A histidine sat at one edge of the target site, beside a patch of leucine, isoleucine and methionine side chains, with glutamates and arginines around the rim. This largely helical surface belonged to an XRE family transcriptional regulator from Faecalibacillus intestinalis, and the binder was an 84-residue minibinder. Every structure and binding change described here was predicted by computation, and none was observed in an experiment.

Target sequence: MILTEEIENSLKNEADIIRKSGLERTYAYKIIRGEKGKNAKDKIYRLALAMNLTQKETNHLLSLNNAGDLYPHNARDLILLNGLLKKQTVEEVNIELYNHDLEPLKD

Starting binder: SEEEEEEEEEEEERRLLRQLAAMKKQLKEILKSGDKSEMKRELRRLLKQVKKVMASSGSSSEEVRQKFEFLKFLIQLALSVLSN

A model of the two together, with the target as the first chain:
């Protein structure tokens, strides 16, 4: 059920997903193709927020790109996990990071 | 001739876009199934078909290539979610 809604929404809204992620289009497609890039964890997380992915789905994408993981290992990852759970926007997550004196999501 | 080559490329692009639309519809239909095993089998079949089209269409436009890349990405994500 949830998987079906996520995929159907993504099929309908490809351009909107790229826009919501805040990633430059060329970089977004590098990630979509599975190409390695700098700061891949933050960039994949931006896509995950834009697509309303769960923690499990996000960790799969991170693994496919050899980009680490997202578990409650530190304060920054807890804020990112909470962002997924609450379906926050990139802007909302960056506000939470700022309020905790942490670096914003790289783009 | 250059004119003949352009017409062939435009026809190939239209064919690829029709294939893309059909594959998107297939993905949606596969995901409506209630049987997890059947969905995984059909998604793997569709993934192979998408990869085959992508390999044989190396001269397609960047835009068309990106659309197939996004479709492939979504199929791989669906398989990941369905595989424990």
């Amino acid at each position: 059920m949830i998987l079906t809604e996520e995929i159907e929404n993504s099929l309908k809204n490809e351009a909107d997903i790229i826009r919501k992620s805040g990633l430059e289009r060329t970089y977004a497609y590098k990630i979509i193709r599975g190409e390695k890039g700098k700061n891949a964890k933050d960039k994949i997380y931006r896509l995950a927020l834009a697509m309303n992915l769960t923690q499990k789905e996000t960790n799969h994408l991170l693994s496919l790109n050899n980009a680490g993981d997202l578990y409650p290992h530190n304060a920054r990852d807890l804020i990112l996990l909470n962002g997924l759970l609450k379906k926050q926007t990139v802007e909302e997550v960056n506000i939470e990071l700022y309020n905790h004196d942490l670096e914003p999501l790289k783009d | 001739s250059e004119e003949e080559e352009e017409e062939e490329e435009e026809e190939e692009e239209r064919r690829l876009l029709r294939q893309l639309a059909a594959m998107k519809k297939q993905l949606k239909e596969i995901l409506k199934s209630g049987d997890k095993s059947e969905m995984k089998r059909e998604l793997r079949r569709l993934l192979k078909q998408v990869k085959k089209v992508m390999a044989s269409s190396g001269s397609s436009s960047e835009e068309v290539r990106q659309k197939f890349e996004f479709l492939k990405f979504l199929i791989q994500l669906a398989l990941s979610v369905l595989s424990n």

The binder met the target with its first and third helices. On the first, Lys24, Leu27, Lys28 and Leu31 covered the target's Thr4, Ile7 and Leu11. The third ran from Gln66, near the target's Arg25 and Tyr29, to Ser80, against the target's His60. Each variant carried mutations in the binder and was compared with the baseline, the best design up to that point.

The Lys28Gln + Val81Ile variant's predicted grip on the target was looser than that of the starting design. Lys28 had rested on the target's Leu11, and Val81, late in the third helix, on the target's Glu57. One mutation removed a charge and the other added bulk, but the variant had no reliable pose, so the contacts could not explain the loss. Neither was kept.

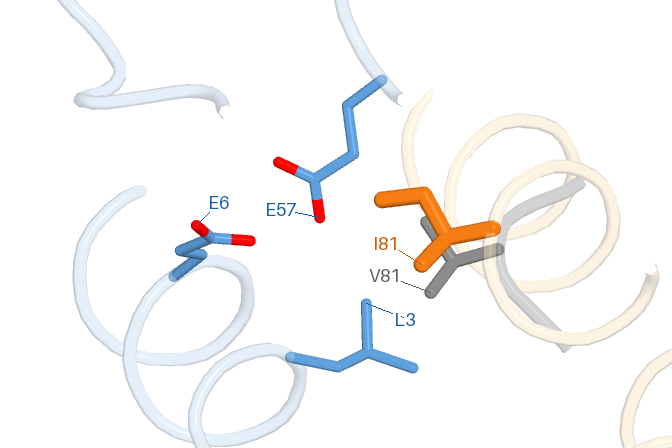
Val81Ile is overlaid on the earlier design's pose, with the old side chain in gray, the new one in orange and the target's Leu3, Glu6 and Glu57 in blue. In every panel, a dashed line is a polar contact in that particular model; the text follows the consensus of the predictions, so the two can differ.

The Leu31Val + Phe73Trp variant looked, in the prediction, like a far better binder than the baseline. Val31 preserved the leucine's contacts with the target's Thr4 and Ile7, including a backbone hydrogen bond to Thr4. Trp73 kept the phenylalanine's contacts with the target's Ile32, Met51 and Leu61 and also reached Leu47. Further along, the binder's Gln76 now met the target's Leu64, while Leu77 and Ser80 engaged the target's His60 more fully. The larger ring plausibly filled the hydrophobic pocket better, although the two mutations were not tested apart. Both entered the baseline.

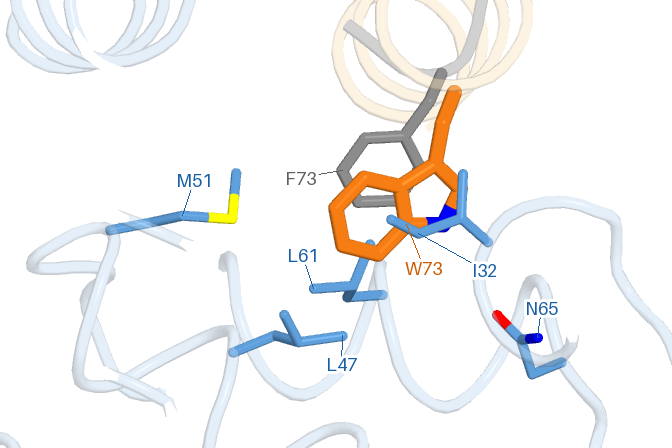
Phe73Trp is shown with the target's Ile32, Leu47, Met51 and Leu61.

The computed affinity of the Lys32Arg + Phe70Arg variant came out far behind the baseline's. The binder's Lys32, on the first helix, had formed a salt bridge with the target's Glu8, and Phe70 had lain against the target's Ser10, Glu14 and Ile32. No dependable pose emerged. Arginine can pair with glutamate, but at position 70 it may have put a charge where a nonpolar ring fitted better. The pair was dropped.

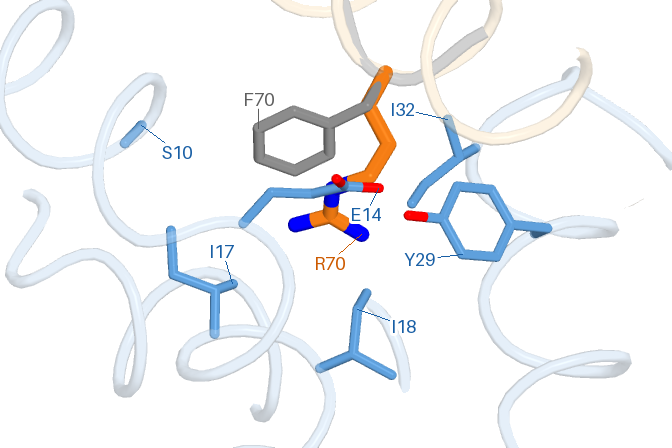
Phe70Arg is laid onto the earlier pose, near the target's Ser10, Glu14 and Ile32.

The Lys32Arg + Phe70Gln variant's modelled grip was also much looser than the baseline's. It could not be placed with confidence, so a neutral polar group did not rescue position 70. Losing the ring was a plausible cause, but this variant and the previous one shared Lys32Arg, which could not be cleared.

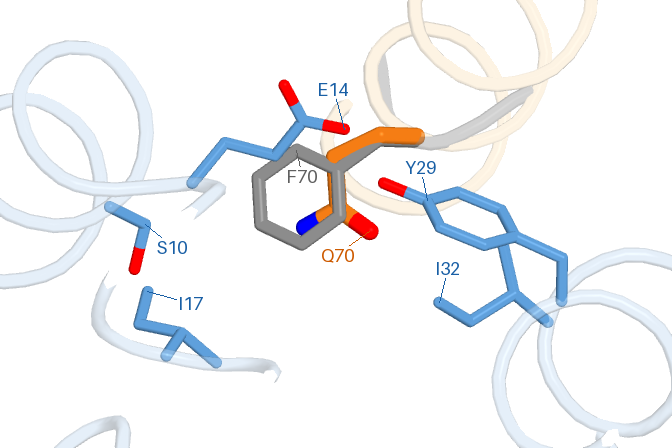
Phe70Gln is superimposed on the earlier pose, with the target's Ser10, Glu14 and Ile32.

The Trp73Leu + Ser80Ile variant was predicted to be a far worse binder than the baseline. Leu73 touched the target's Ile44 and Leu47 but gave up Ile32, Met51 and Leu61. Ile80 lay against the target's His60, Leu61 and Leu64, without the serine's hydrogen bonds to His60. The binder shifted, gaining a salt bridge from its Lys24 to the target's Glu14 and losing the hydrogen bond from its Gln66 to the target's Arg25. The new contacts apparently did not make up for the old, and the baseline stood.

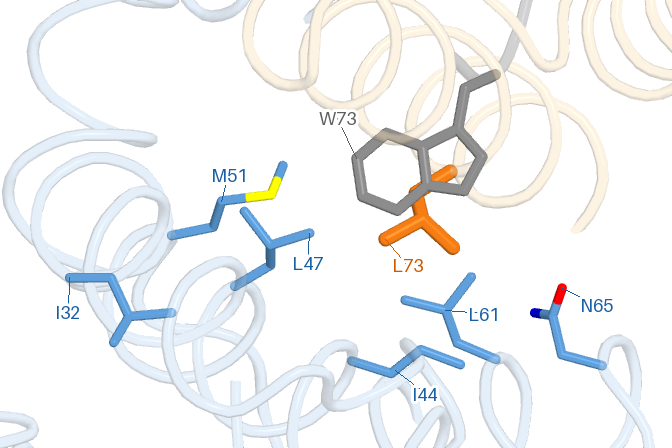
Trp73Leu is shown among the target's Ile32, Ile44, Leu47, Met51 and Leu61.

The expected affinity of the Phe70Met + Leu74Tyr variant fell well short of the baseline's. Leu74, a helical turn beyond Phe70, had nestled against the target's Ile7, Ser10 and Leu11. The variant had no trustworthy pose. Both replacements offered nonpolar surface, so shape may have mattered: methionine lacks a flat ring, and tyrosine needs more room than leucine.

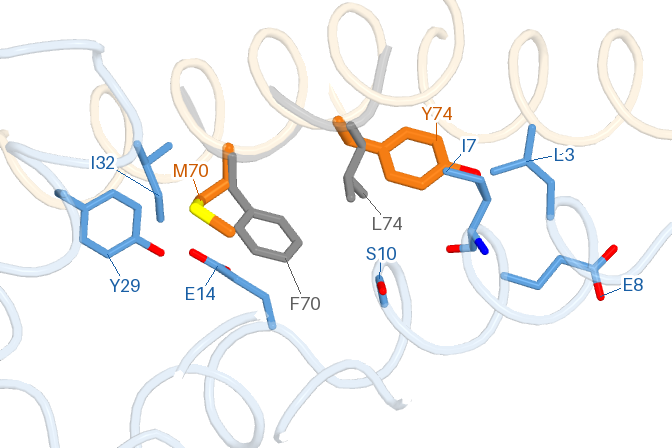
Leu74Tyr and Phe70Met are overlaid on the earlier pose, beside the target's Ile7, Ser10, Glu14 and Ile32.

The Leu74Pro + Ala78Glu variant's predicted hold on the target was much weaker than the baseline's. Ala78 had only grazed the target's Leu3, and no secure pose was found after the change. Proline lacks the backbone NH that a helix relies on, and glutamate brought a charge toward a leucine, so either could have been responsible.

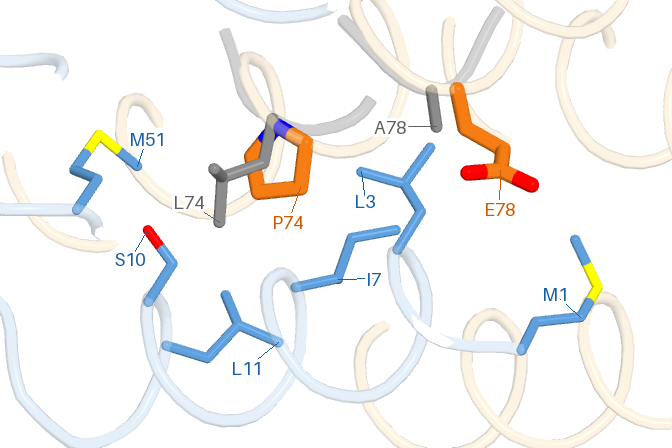
Leu74Pro and Ala78Glu are shown with the target's Leu3, Ile7, Ser10 and Leu11.

The Trp73Leu + Leu77Phe variant looked far worse than the baseline when modelled. Leu77 had lain against the target's Leu53, His60 and Leu61, next to the tryptophan's pocket. The placement was too uncertain to read new contacts, but a ring at position 77 evidently did not compensate for a smaller residue at 73. The baseline was unchanged.

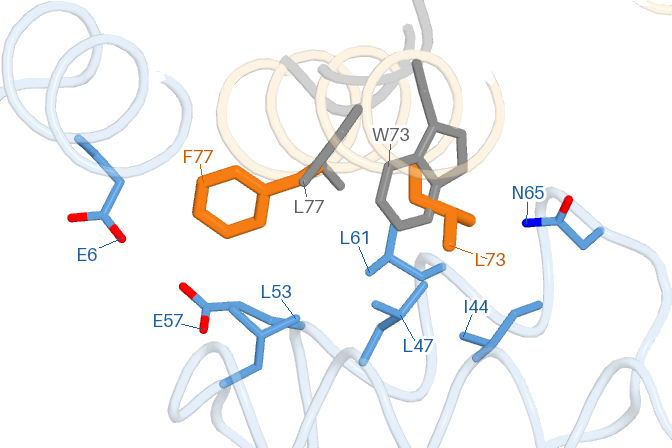
Leu77Phe and Trp73Leu are shown with the target's Leu47, Leu53, Glu57 and Leu61.

The computed affinity of the Gln66Asn + Glu69Trp variant came out ahead of the baseline's. Early in the third helix, Asn66 stayed against the target's Tyr29 and exchanged a hydrogen bond to Arg25 for one to Arg33. Trp69 lost the glutamate's salt bridge with the target's Arg33 but still lay against that residue, and the binder's Leu82 gained contact with the target's Leu3. An indole ring can stack on arginine, which may have been worth more than an exposed charge pair, though the credit could not be divided. Both mutations were carried forward.

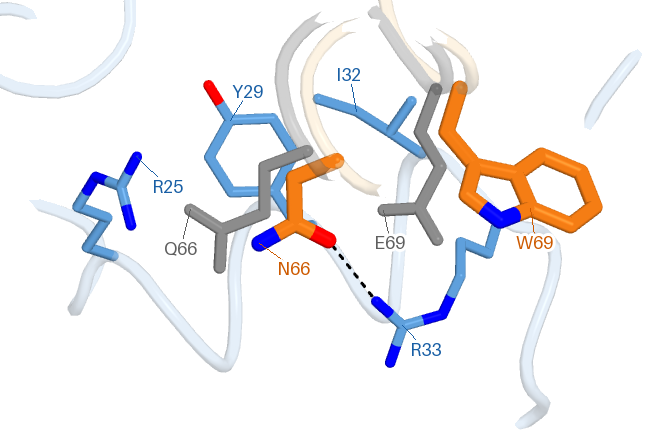
Gln66Asn and Glu69Trp are shown with the target's Arg25, Tyr29 and Arg33.

The Lys32Asn + Phe70Tyr variant's expected grip was far looser than the new baseline's. Asparagine could not replace the lysine's salt bridge to the target's Glu8, and tyrosine added a hydroxyl to the ring beside the target's Ile32. Without a reliable pose, it remained unclear whether the lost charge or the added polar group was more costly. Neither was adopted.

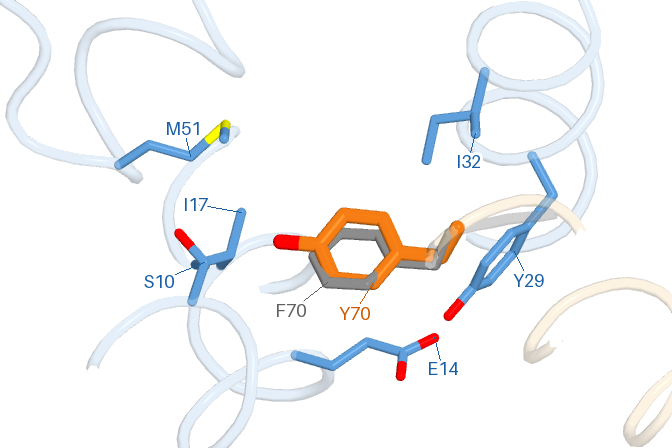
Phe70Tyr is laid onto the earlier pose, near the target's Ser10, Glu14, Ile32 and Met51.

The Lys28Val + Leu77Tyr variant was predicted to be a better binder than the baseline. On the first helix, Val28 kept contact with the target's Glu8 and let go of Leu11, while the binder's Val31 and Lys32 picked up the target's Leu3 and Thr4, respectively. Tyr77 left the target's Leu53, stayed against His60 and Leu61, met Glu57 and formed a hydrogen bond to Glu6. A ring with a polar tip seemed to suit this border between nonpolar and acidic residues, although Val28 may also have contributed. The pair joined the baseline.

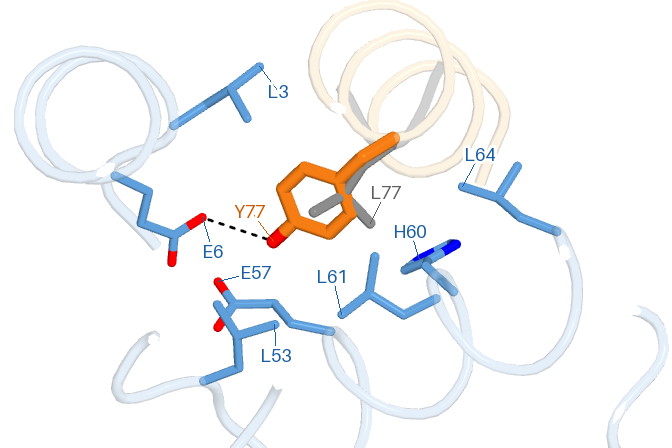
Leu77Tyr is shown with the target's Glu6, Leu53, Glu57, His60 and Leu61.

The modelled affinity of the Phe70Asn + Gln76Leu variant trailed the baseline's by a wide margin. Gln76 had rested on the target's Leu64, a reasonable neighbor for leucine, but the variant gave no credible pose. With the binder's Lys32 intact this time, suspicion fell more heavily on the loss of Phe70, though Gln76Leu was not excluded.

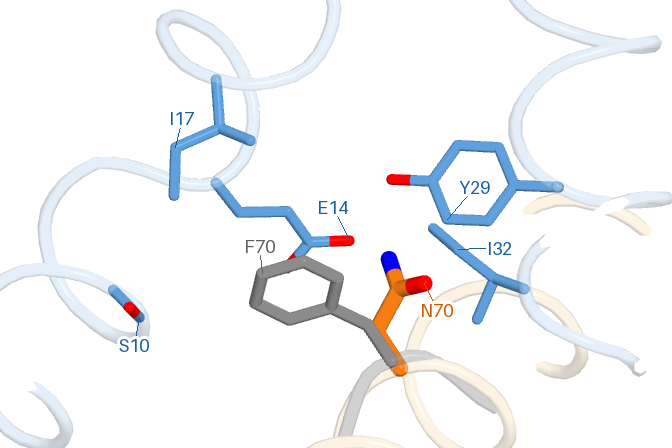
Phe70Asn is overlaid on the earlier pose, beside the target's Ser10, Glu14 and Ile32.

The Trp73Leu + Tyr77Gly variant's computed grip was much looser than the baseline's. It removed the rings that had flanked the target's Leu61, along with the hydroxyl that bonded to the target's Glu6, and its position on the target was uncertain. Glycine also tends to destabilize helices, which may have compounded the loss of surface.

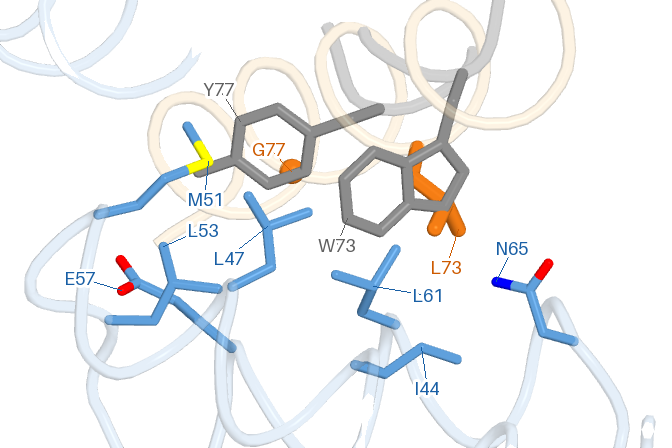
Trp73Leu and Tyr77Gly are shown with the target's Leu47, Met51, Glu57 and Leu61.

The Asn66Phe + Tyr77Glu variant looked like a much poorer binder than the baseline in the prediction. Asn66 had lain against the target's Tyr29, and no firm pose showed whether phenylalanine could do likewise. Glu77 put a negative charge where the tyrosine had met the target's Glu6 and Glu57, making repulsion a reasonable guess.

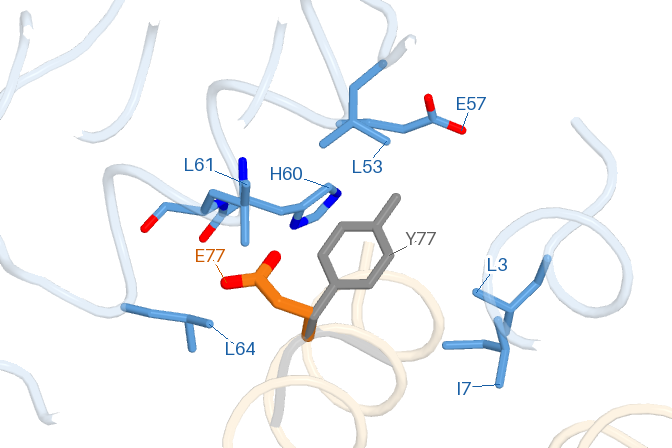
Tyr77Glu is superimposed on the earlier pose, with the target's Glu57, His60 and Leu61.

The predicted affinity of the Gln19Arg + Tyr77Phe variant came out far behind the baseline's, again with no reliable pose. Gln19, on the first helix, had made no consistent contact with the target, which pointed toward the missing hydroxyl and its bond to the target's Glu6. Leucine had served at position 77 without that bond, however, so the hydroxyl may have mattered chiefly for accommodating a ring there. An indirect effect of Arg19 remained possible.

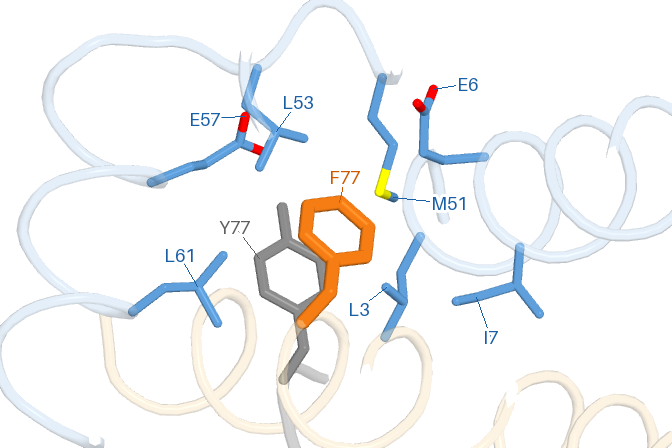
Tyr77Phe is shown with the target's Glu6, Leu53, Glu57 and Leu61.

The Ala78Val + Val81Thr variant's modelled hold was far weaker than the baseline's. Thr81 touched the target's His60, as the valine had by this stage, while Val78 met the target's Ile7 where alanine had met Leu3. The binder's Val31 lost both that Ile7 and its backbone hydrogen bond to the target's Thr4, and the salt bridge from the binder's Lys32 to the target's Glu8 disappeared. Extra bulk at position 78 may have pushed the first helix off its contacts. The pair was discarded.

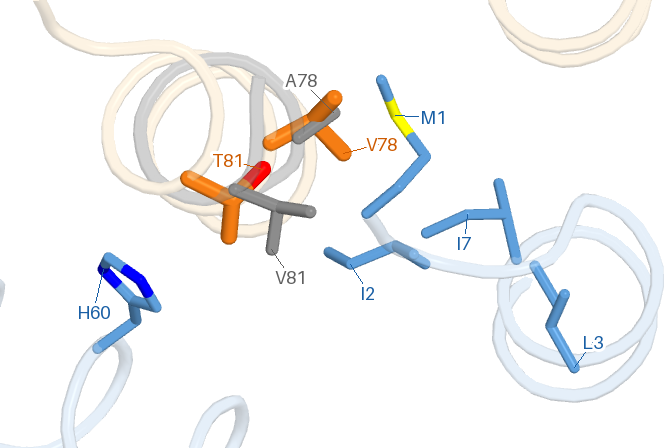
Val81Thr and Ala78Val are shown with the target's Leu3, Ile7 and His60.

The Trp73Leu + Val81Glu variant was computed to be a far worse binder than the baseline. It shrank the side chain in the pocket and put a charge in place of the valine beside the target's His60, and no convincing pose resulted. Trp73Leu had now accompanied large losses with several different partners, which implicated it without isolating it.

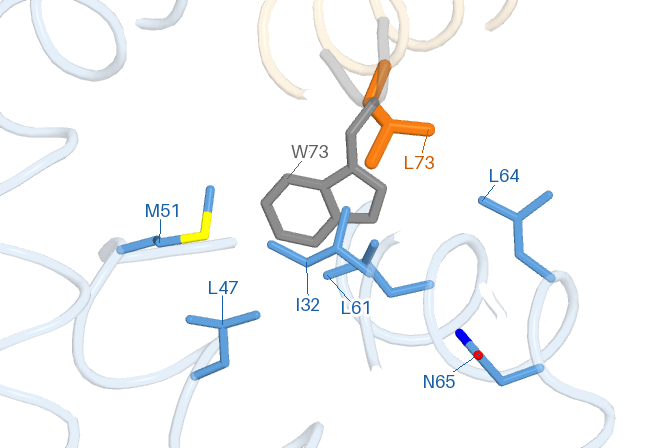
Trp73Leu is shown with the target's Ile32, Leu47, Met51 and Leu61.

The expected affinity of the Glu62Asp + Leu74Asn variant lay far below the baseline's. Glu62, on the third helix, had only brushed the target's Thr26, and Asp62 made no lasting contact. Asn74 still touched the target's Leu11 and formed a hydrogen bond to Ser10, but the binder shifted. Its Phe70 traded the target's Ser10 for Met51, and its Trp73 left the target's Ile32 and Leu47 while gaining Leu53. The leucine had probably helped seat the neighboring rings in a way the new hydrogen bond could not. Neither mutation was retained.

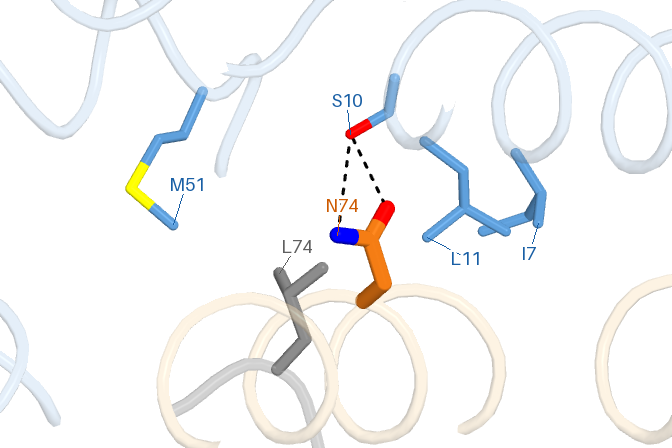
Leu74Asn is shown with the target's Ile7, Ser10, Leu11 and Met51.

The best design overall was therefore the baseline carrying Lys28Val + Leu31Val + Gln66Asn + Glu69Trp + Phe73Trp + Leu77Tyr. It was predicted to bind far better than the starting design, and its interface was modelled with confidence.

Final binder: SEEEEEEEEEEEERRLLRQLAAMKKQLVEIVKSGDKSEMKRELRRLLKQVKKVMASSGSSSEEVRNKFWFLKWLIQYALSVLSN

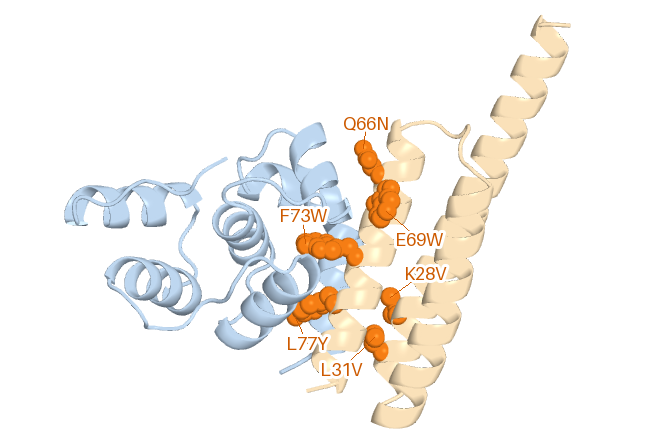
The whole final complex is shown with the target in pale blue, the binder in pale orange and the side chains that differ from the start as orange spheres.

Because mutations always came in pairs, preferences at single positions remained inferences. The predictions favored an interface carried by the binder's third helix: tryptophan at 73 in the pocket formed by the target's Ile32, Leu47, Met51 and Leu61, phenylalanine at 70 against the target's Ser10, Glu14 and Ile32, and leucine at 74 against the target's Ser10 and Leu11. At the rim, they favored Asn66 by the target's Tyr29, Trp69 on the target's Arg33, and Tyr77 bonding to the target's Glu6.

Compact residues suited the end of that helix, with Ala78 by the target's Leu3, and Val81 and a hydrogen-bonding Ser80 at the target's His60. On the first helix, the favored design had valines at 28 and 31 and a lysine at 32 to pair with the target's Glu8. The predictions argued against shrinking Trp73, replacing Phe70 or Leu74 even with fairly similar residues, enlarging Ala78, placing glutamate at 77, 78 or 81, and putting proline or glycine in the third helix.